# Mutating a minibinder against an HxlR family regulator

The target is an HxlR family transcriptional regulator from Bacteroidota.

Target sequence: MEIEELSTEQKIKHVQDTLFVMSGKWELPVLIAINAGNIRFKDLQRSVPNITTKVLSKELKDLEINKLVVRTIYNTSPVSIEYRVSPYCKSLKPLVDEMIKWGYNHRIEISK

Starting binder: MENERIDRAIRRTYRQIARVDRQIDRVFRRLQAVEDEDPENAEEILRLVFRLDILLDRLYRLKRRLVRLQLRRFFNN

Predicted starting complex, target first:
Amino acid sequence: MEIEELSTEQKIKHVQDTLFVMSGKWELPVLIAINAGNIRFKDLQRSVPNITTKVLSKELKDLEINKLVVRTIYNTSPVSIEYRVSPYCKSLKPLVDEMIKWGYNHRIEISK
Amino acid sequence: MENERIDRAIRRTYRQIARVDRQIDRVFRRLQAVEDEDPENAEEILRLVFRLDILLDRLYRLKRRLVRLQLRRFFNN
Repeated sequence: MEIEELSTEQKIKHVQDTLFVMSGKWELPVLIAINAGNIRFKDLQRSVPNITTKVLSKELKDLEINKLVVRTIYNTSPVSIEYRVSPYCKSLKPLVDEMIKWGYNHRIEISK
Repeated sequence: MENERIDRAIRRTYRQIARVDRQIDRVFRRLQAVEDEDPENAEEILRLVFRLDILLDRLYRLKRRLVRLQLRRFFNN
């Protein structure tokens, strides 16, 4: 798609889509934990402080729907389920880096 | 009238979310119990995993619908 100047309405829509995915308490901590090698549910529960099992289930599904996490089910005995960050998830890094930079400068600004 | 219709849709969506959330609780507790008591029962575990998957997908879609309705309500004159 060629890059064209978006209308104000389109810009707002795209920002809202981004915030819908990224504004929660748990999305980034869960992604970071998966990327660090915690690929099974109980490993994730243990590695993300204070997350409940119900909340973790919901967050993992949300991340899967948004194609940030891939779930693989192995029909073994017992059944094995693994979660991994997707290749598409890498596209979030520049966004997260900019959020960190802005947040750092913002805290300095409001402390003056 | 438009605002009244939006308000009814919001209340209905909240009720649907609450109902799905309770279903998720029940299925999740059963899955944990089967994993603790009979972890080699792959058939039952997979059945529960797939049911939980359907419910969680529905919950996500309901939450997205709720956000869209709330935004429409906020911007409606």

All structures and binding changes here are computed, and none has been confirmed by measurement.

## A42R

Each variant is compared with the baseline, the best design so far, which at first is the starting binder. Binder A42, in helix 2, only grazes target N75, T76 and V79. Does A42R leave binding intact?

Prediction: Yes, essentially untouched. Arginine hydrogen-bonds to N75 and rests against S77 and V79, but these added contacts with the target loop bring no clear computed gain. A42 stays.

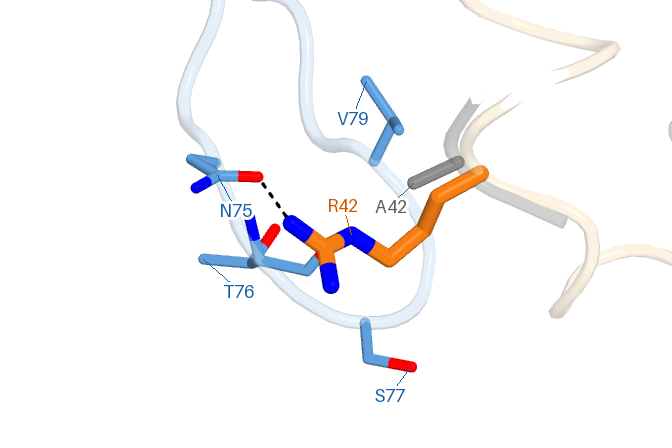
A42R beside target N75, T76, S77 and V79, with the old side chain in gray, the new one in orange and target residues in blue. The close-ups each come from a single predicted structure, whose polar contacts are dashed; the description keeps to bonds found in a majority of the models.

## L71V

Binder L71, late in helix 2, lies against target Q16. Is the L71V variant better, worse or the same as the baseline for binding?

Prediction: The same. The shorter valine hardly reaches Q16, which suggests that this contact contributes little. L71 stays.

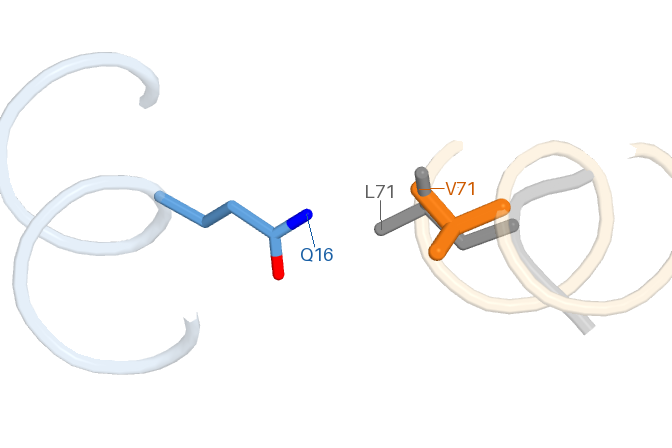
L71V beside target Q16.

## D57Q

Binder D57, in helix 2, just brushes target K61 and I65. Is D57Q an upgrade over the baseline?

Prediction: No, it's a sideways move. Glutamine is long enough to lean on I65, but removing the charge and adding this contact make no clear difference in the model. D57 is retained.

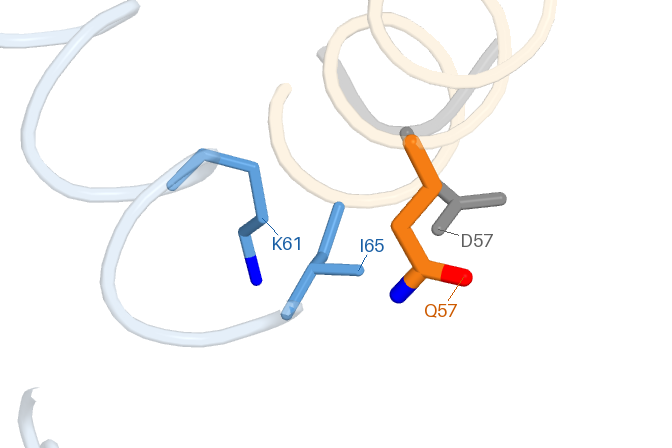
D57Q with target K61 and I65.

## F28L

Binder F28, in helix 1, sits against target T53 and S57. Is this binder improved by F28L?

Prediction: It appears so. Leucine contacts T53 and K54, while elsewhere binder R64 loses its salt bridge to target D17. A smaller hydrophobic side chain may fit better than a rigid ring beside the hydrocarbon stem of K54. F28L joins the baseline.

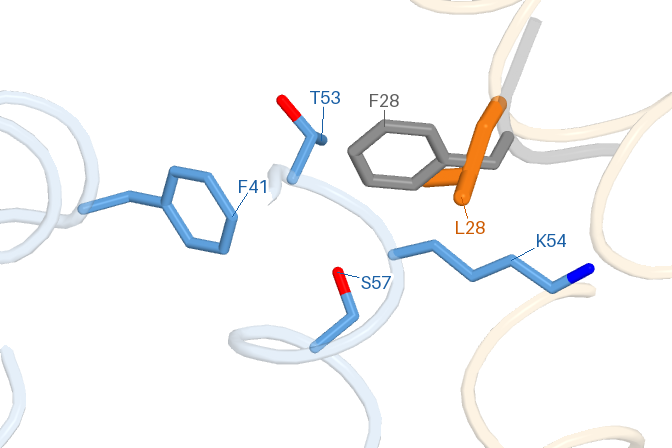
F28L among target F41, T53, K54 and S57.

## D53T

Binder D53, in helix 2, forms salt bridges with target K61 and R71, with the like charge of target E64 nearby. Is binding enhanced by the D53T variant?

Prediction: No, greatly diminished. The variant cannot be placed on the target with confidence, so its contacts are unknown. Neutral threonine cannot form salt bridges, and their loss probably outweighs any relief from E64. D53 stays.

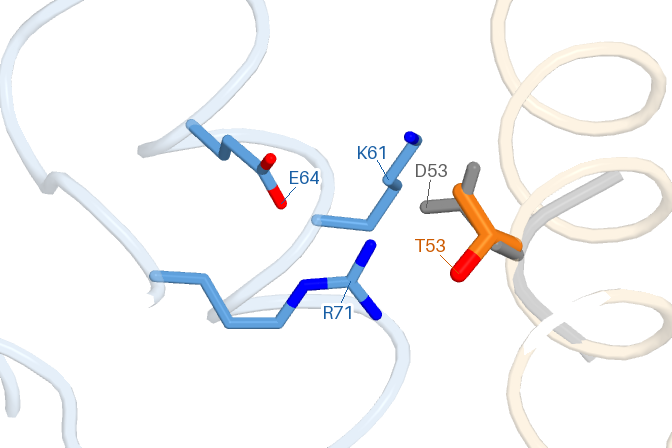
D53T laid onto the earlier design's pose, with target K61, E64 and R71.

## K63E

Binder K63, in helix 2, has no consistent contact with the target. Does K63E leave binding intact?

Prediction: Yes, and it improves it greatly. Glutamate forms a salt bridge with target K58, though it also lies near the negative target D62. Binder D21 gives up its own bridge to K58, and binder R64 regains its bridge to target D17. The likely reason for the gain is that a charge that could repel K58 now attracts it. K63E is carried forward.

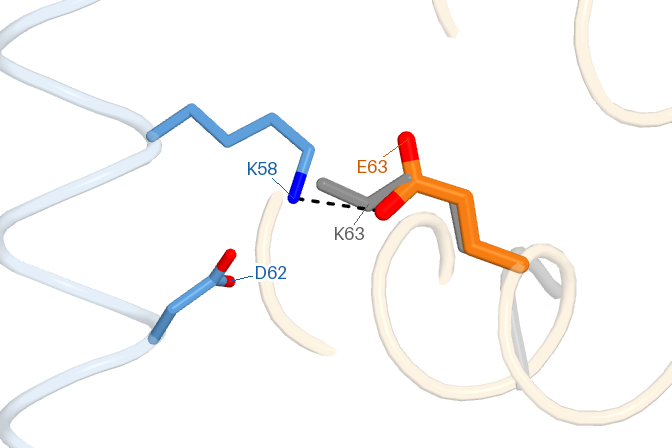
K63E with target K58 and D62.

## E63D

Binder E63 now pairs with target K58 and lies close to target D62. How does the E63D variant compare with the baseline: better, worse or the same?

Prediction: The same. Aspartate keeps the bridge to K58 and no longer sits close to D62, while the bridge from binder R64 to target D17 drops out. Negative charge seems to matter more here than length. E63 stays.

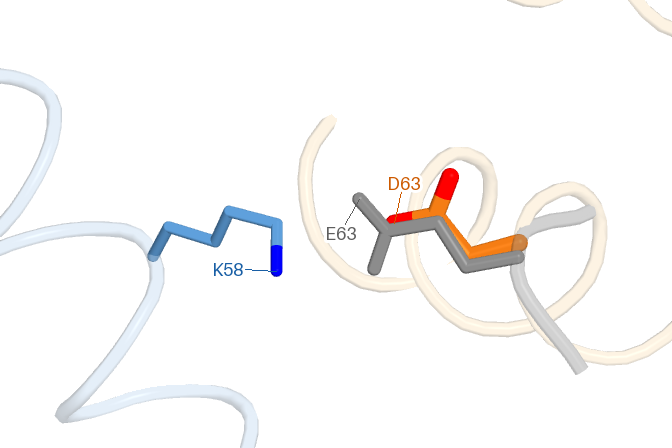
E63D beside target K58.

## R64Y

Binder R64, in helix 2, forms a salt bridge with target D17 and rests on target F20. Is R64Y an upgrade for binding?

Prediction: No, it's a sideways move. Tyrosine hydrogen-bonds to D17 and still covers F20, so a positive charge appears unnecessary here. R64 stays.

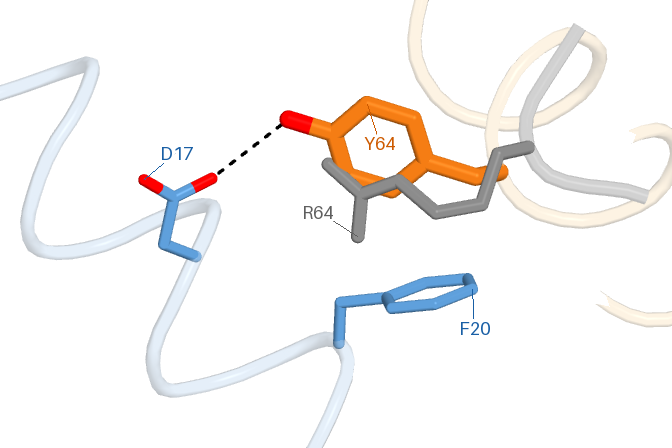
R64Y with target D17 and F20.

## E40D

Binder E40, in the loop between the helices, lies against target S77 and hydrogen-bonds to it. Is this binder improved by E40D?

Prediction: It appears not; little changes. The shorter aspartate loses the packing but keeps the hydrogen bond, which may be all this position needs. E40 stays.

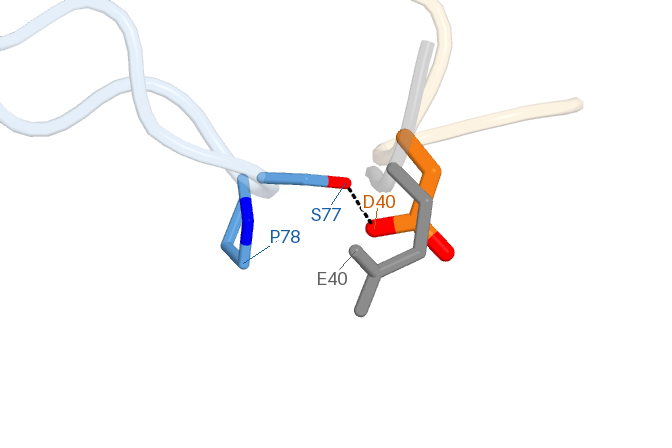
E40D with target S77 and P78.

## D53S

Binder D53 rests against target K61 and pairs with the charges of K61 and R71, still near target E64. Does the D53S variant enhance binding?

Prediction: No, binding is diminished. Serine hydrogen-bonds to K61, but the salt bridges are gone. Together with D53T, this suggests that a hydroxyl cannot stand in for the negative charge. D53 stays.

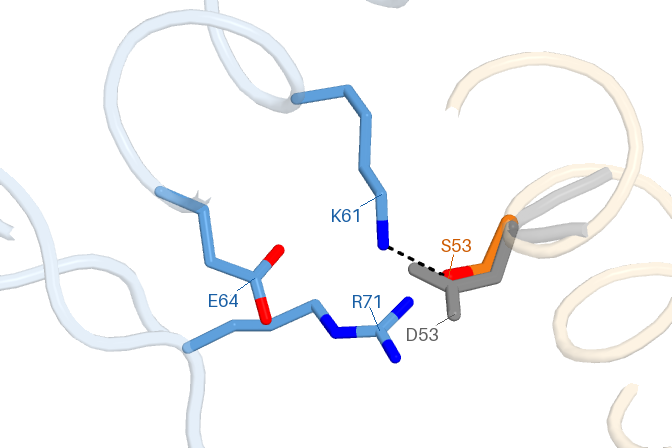
D53S with target K61, E64 and R71.

## R64V

Binder R64 again starts out paired with target D17 and lying on target F20. Does R64V leave binding intact?

Prediction: Yes, essentially untouched. Valine keeps the contact with F20 and offers D17 nothing. Since arginine, tyrosine and valine fare alike in the model, the link to D17 looks dispensable. R64 stays.

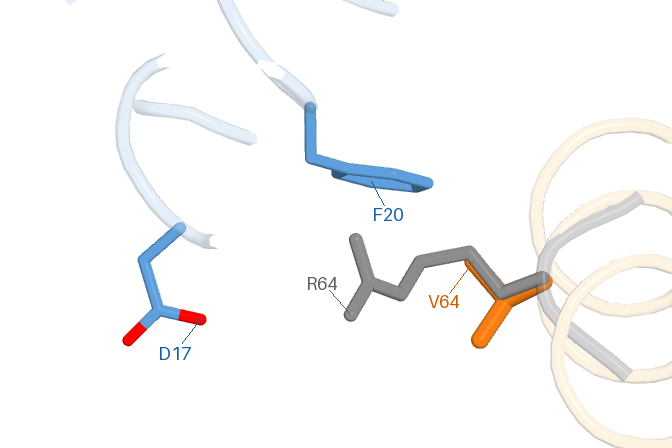
R64V with target D17 and F20.

## L28G

Binder L28 lies against target K54. Is the L28G variant better, worse or the same as the baseline?

Prediction: Far worse. No reliable bound arrangement emerges. Glycine removes the side chain that meets K54 and also tends to destabilize helices, and either effect could be responsible. L28 stays.

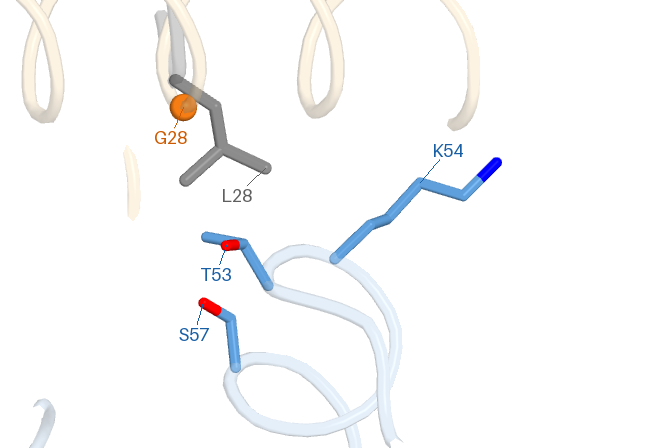
L28G with target T53, K54 and S57.

## L28D

The neighbor of binder L28, target K54, has a long hydrocarbon stem and a positive tip. Is L28D an upgrade over the baseline?

Prediction: No, it's a large downgrade. Aspartate touches T53 and K54 and hydrogen-bonds to T53, and binder Q32 also gains packing and a hydrogen bond there. Yet no salt bridge forms between the aspartate and K54. The new polar contacts probably cannot repay the cost of losing a hydrophobic side chain and partly burying a charge. L28 stays.

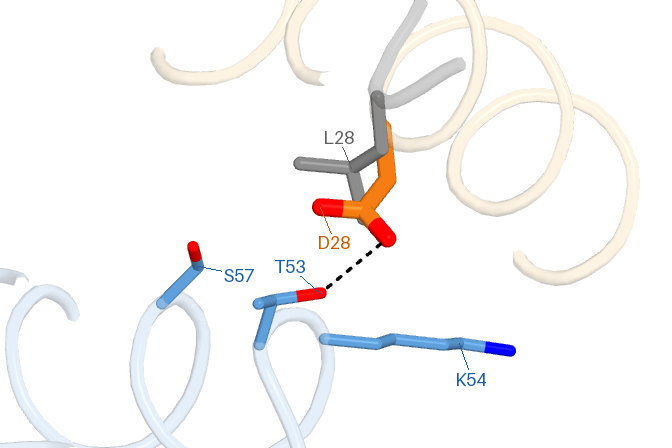
L28D with target T53, K54 and S57.

## F74P

Binder F74, in the tail after helix 2, makes no lasting contact with the target. Is this binder improved by F74P?

Prediction: It appears so. Proline makes no lasting contact either, so the interface does not explain the computed gain. An effect on the shape of the tail is possible but speculative. F74P enters the baseline.

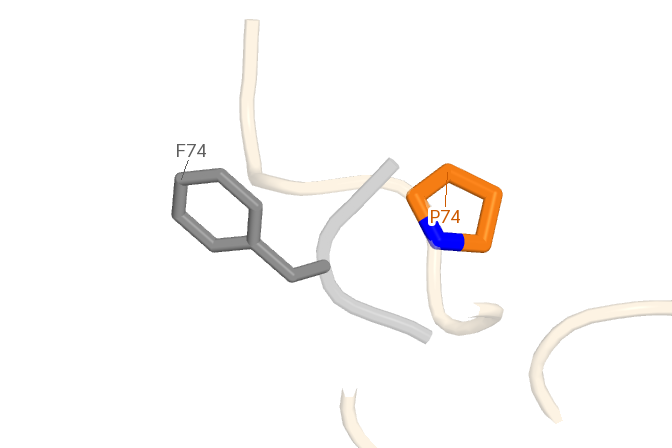
F74P, with the old binder laid onto the new pose and no target residue close enough to draw.

## Y14Q

Binder Y14, in helix 1, has no regular partner on the target. Is binding enhanced by the Y14Q variant?

Prediction: No, essentially unaltered. Glutamine also finds no partner, and it appears to be tolerated in the helix. Y14 stays.

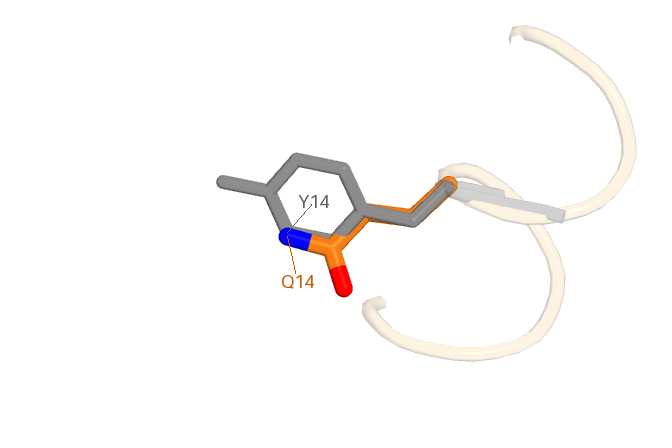
Y14Q, with no target residue close enough to draw.

## I24L

Binder I24, in helix 1, presses against target K54. Does I24L leave binding intact?

Prediction: Yes, essentially untouched. Leucine makes the same contact, although neighboring binder D25 stops packing against K54. Either hydrophobic shape seems to suit the lysine stem. I24 stays.

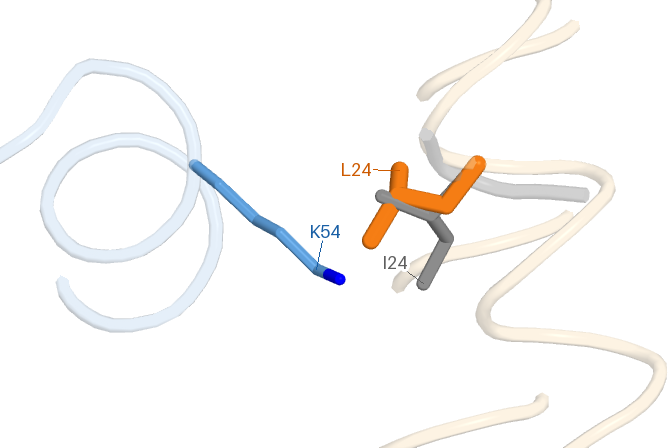
I24L beside target K54.

## L52I

Binder L52, in helix 2, only skims target S57. Is the L52I variant better, worse or the same for binding?

Prediction: Worse. Isoleucine has no persistent target contact, but losing so faint a touch hardly explains the result. Its branch next to the backbone may suit the helix, or the binder's internal packing, less well. L52 stays.

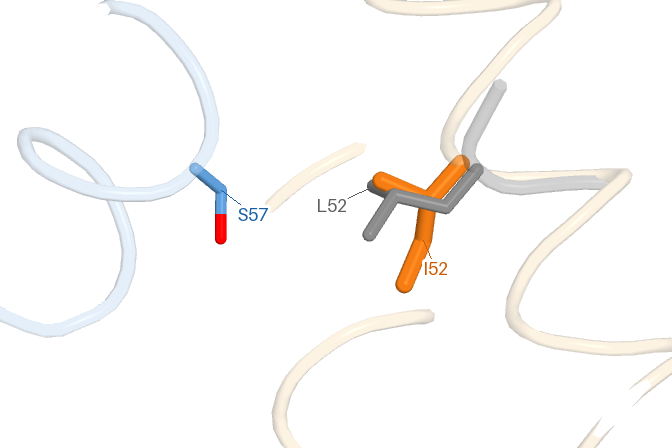
L52I beside target S57.

## D57M

In the current baseline, binder D57 rests against target K61. Is D57M an upgrade?

Prediction: Yes, it's an upgrade. Methionine also lies against K61, and binder D53 is no longer close to the like charge of target E64. Since D57Q gave no gain on an earlier baseline, removing the charge is probably not enough. A flexible, nonpolar side chain may better match the lysine stem. D57M is kept.

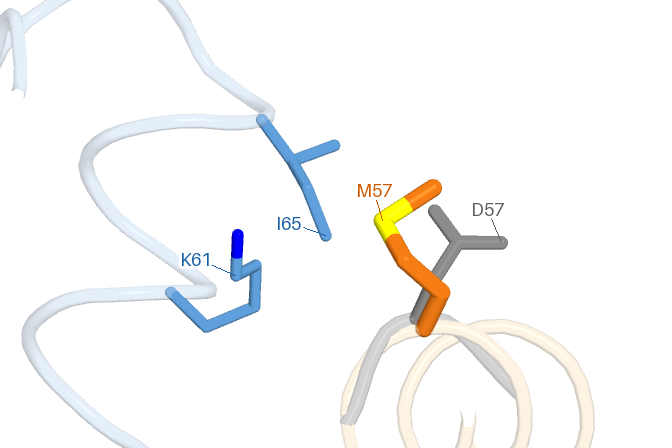
D57M with target K61 and I65.

## The final design

The best design overall is F28L+K63E+F74P+D57M. It is predicted to bind far better than the starting binder, and its interface is modelled with confidence.

Final binder: MENERIDRAIRRTYRQIARVDRQIDRVLRRLQAVEDEDPENAEEILRLVFRLDILLMRLYRLERRLVRLQLRRPFNN

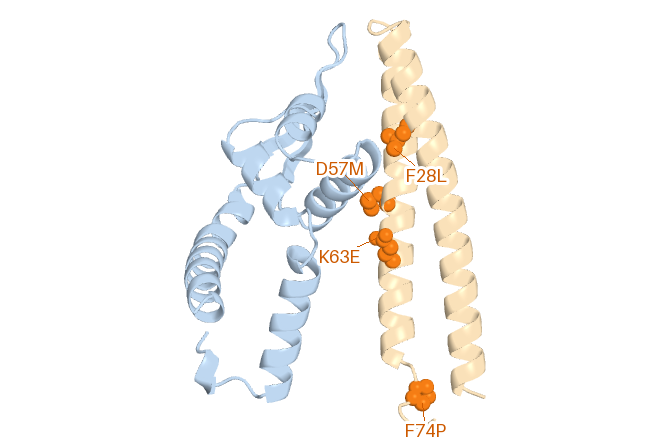
The final complex, with the target in pale blue, the binder in pale orange and side chains that differ from the start as orange spheres.

## What this target wants from a binder

The predictions favor acidic side chains facing the target's positive charges. Binder position 53 needs a negative charge for target K61 and R71, and position 63 does well with either glutamate or aspartate for target K58. Binder D21 and D25 pair with target K54, though neither was mutated.

They also favor hydrophobic side chains along the lysine stems: leucine at binder position 28 and isoleucine or leucine at 24 for target K54, and methionine at 57 for target K61. Leucine at 52 and proline at 74 are preferred for reasons the contacts leave unclear.

The rest of the modelled packing comes largely from untested helix 2 residues. Binder L46, V49 and F50 meet target V79, I81 and I73, respectively. Binder L56 and L59 lie against target K58, with L56 also reaching S57 and K61, and binder Y60 covers target F20, D62 and I65. Binder positions 14, 40, 42, 64 and 71 tolerate the substitutions tried, with no predicted gain.

The changes to avoid, according to the predictions, are serine or threonine at binder position 53, glycine or aspartate at 28, isoleucine at 52 and a return to lysine at 63. Added contacts alone are a poor guide: A42R and L28D both gain hydrogen bonds, and neither is predicted to bind better.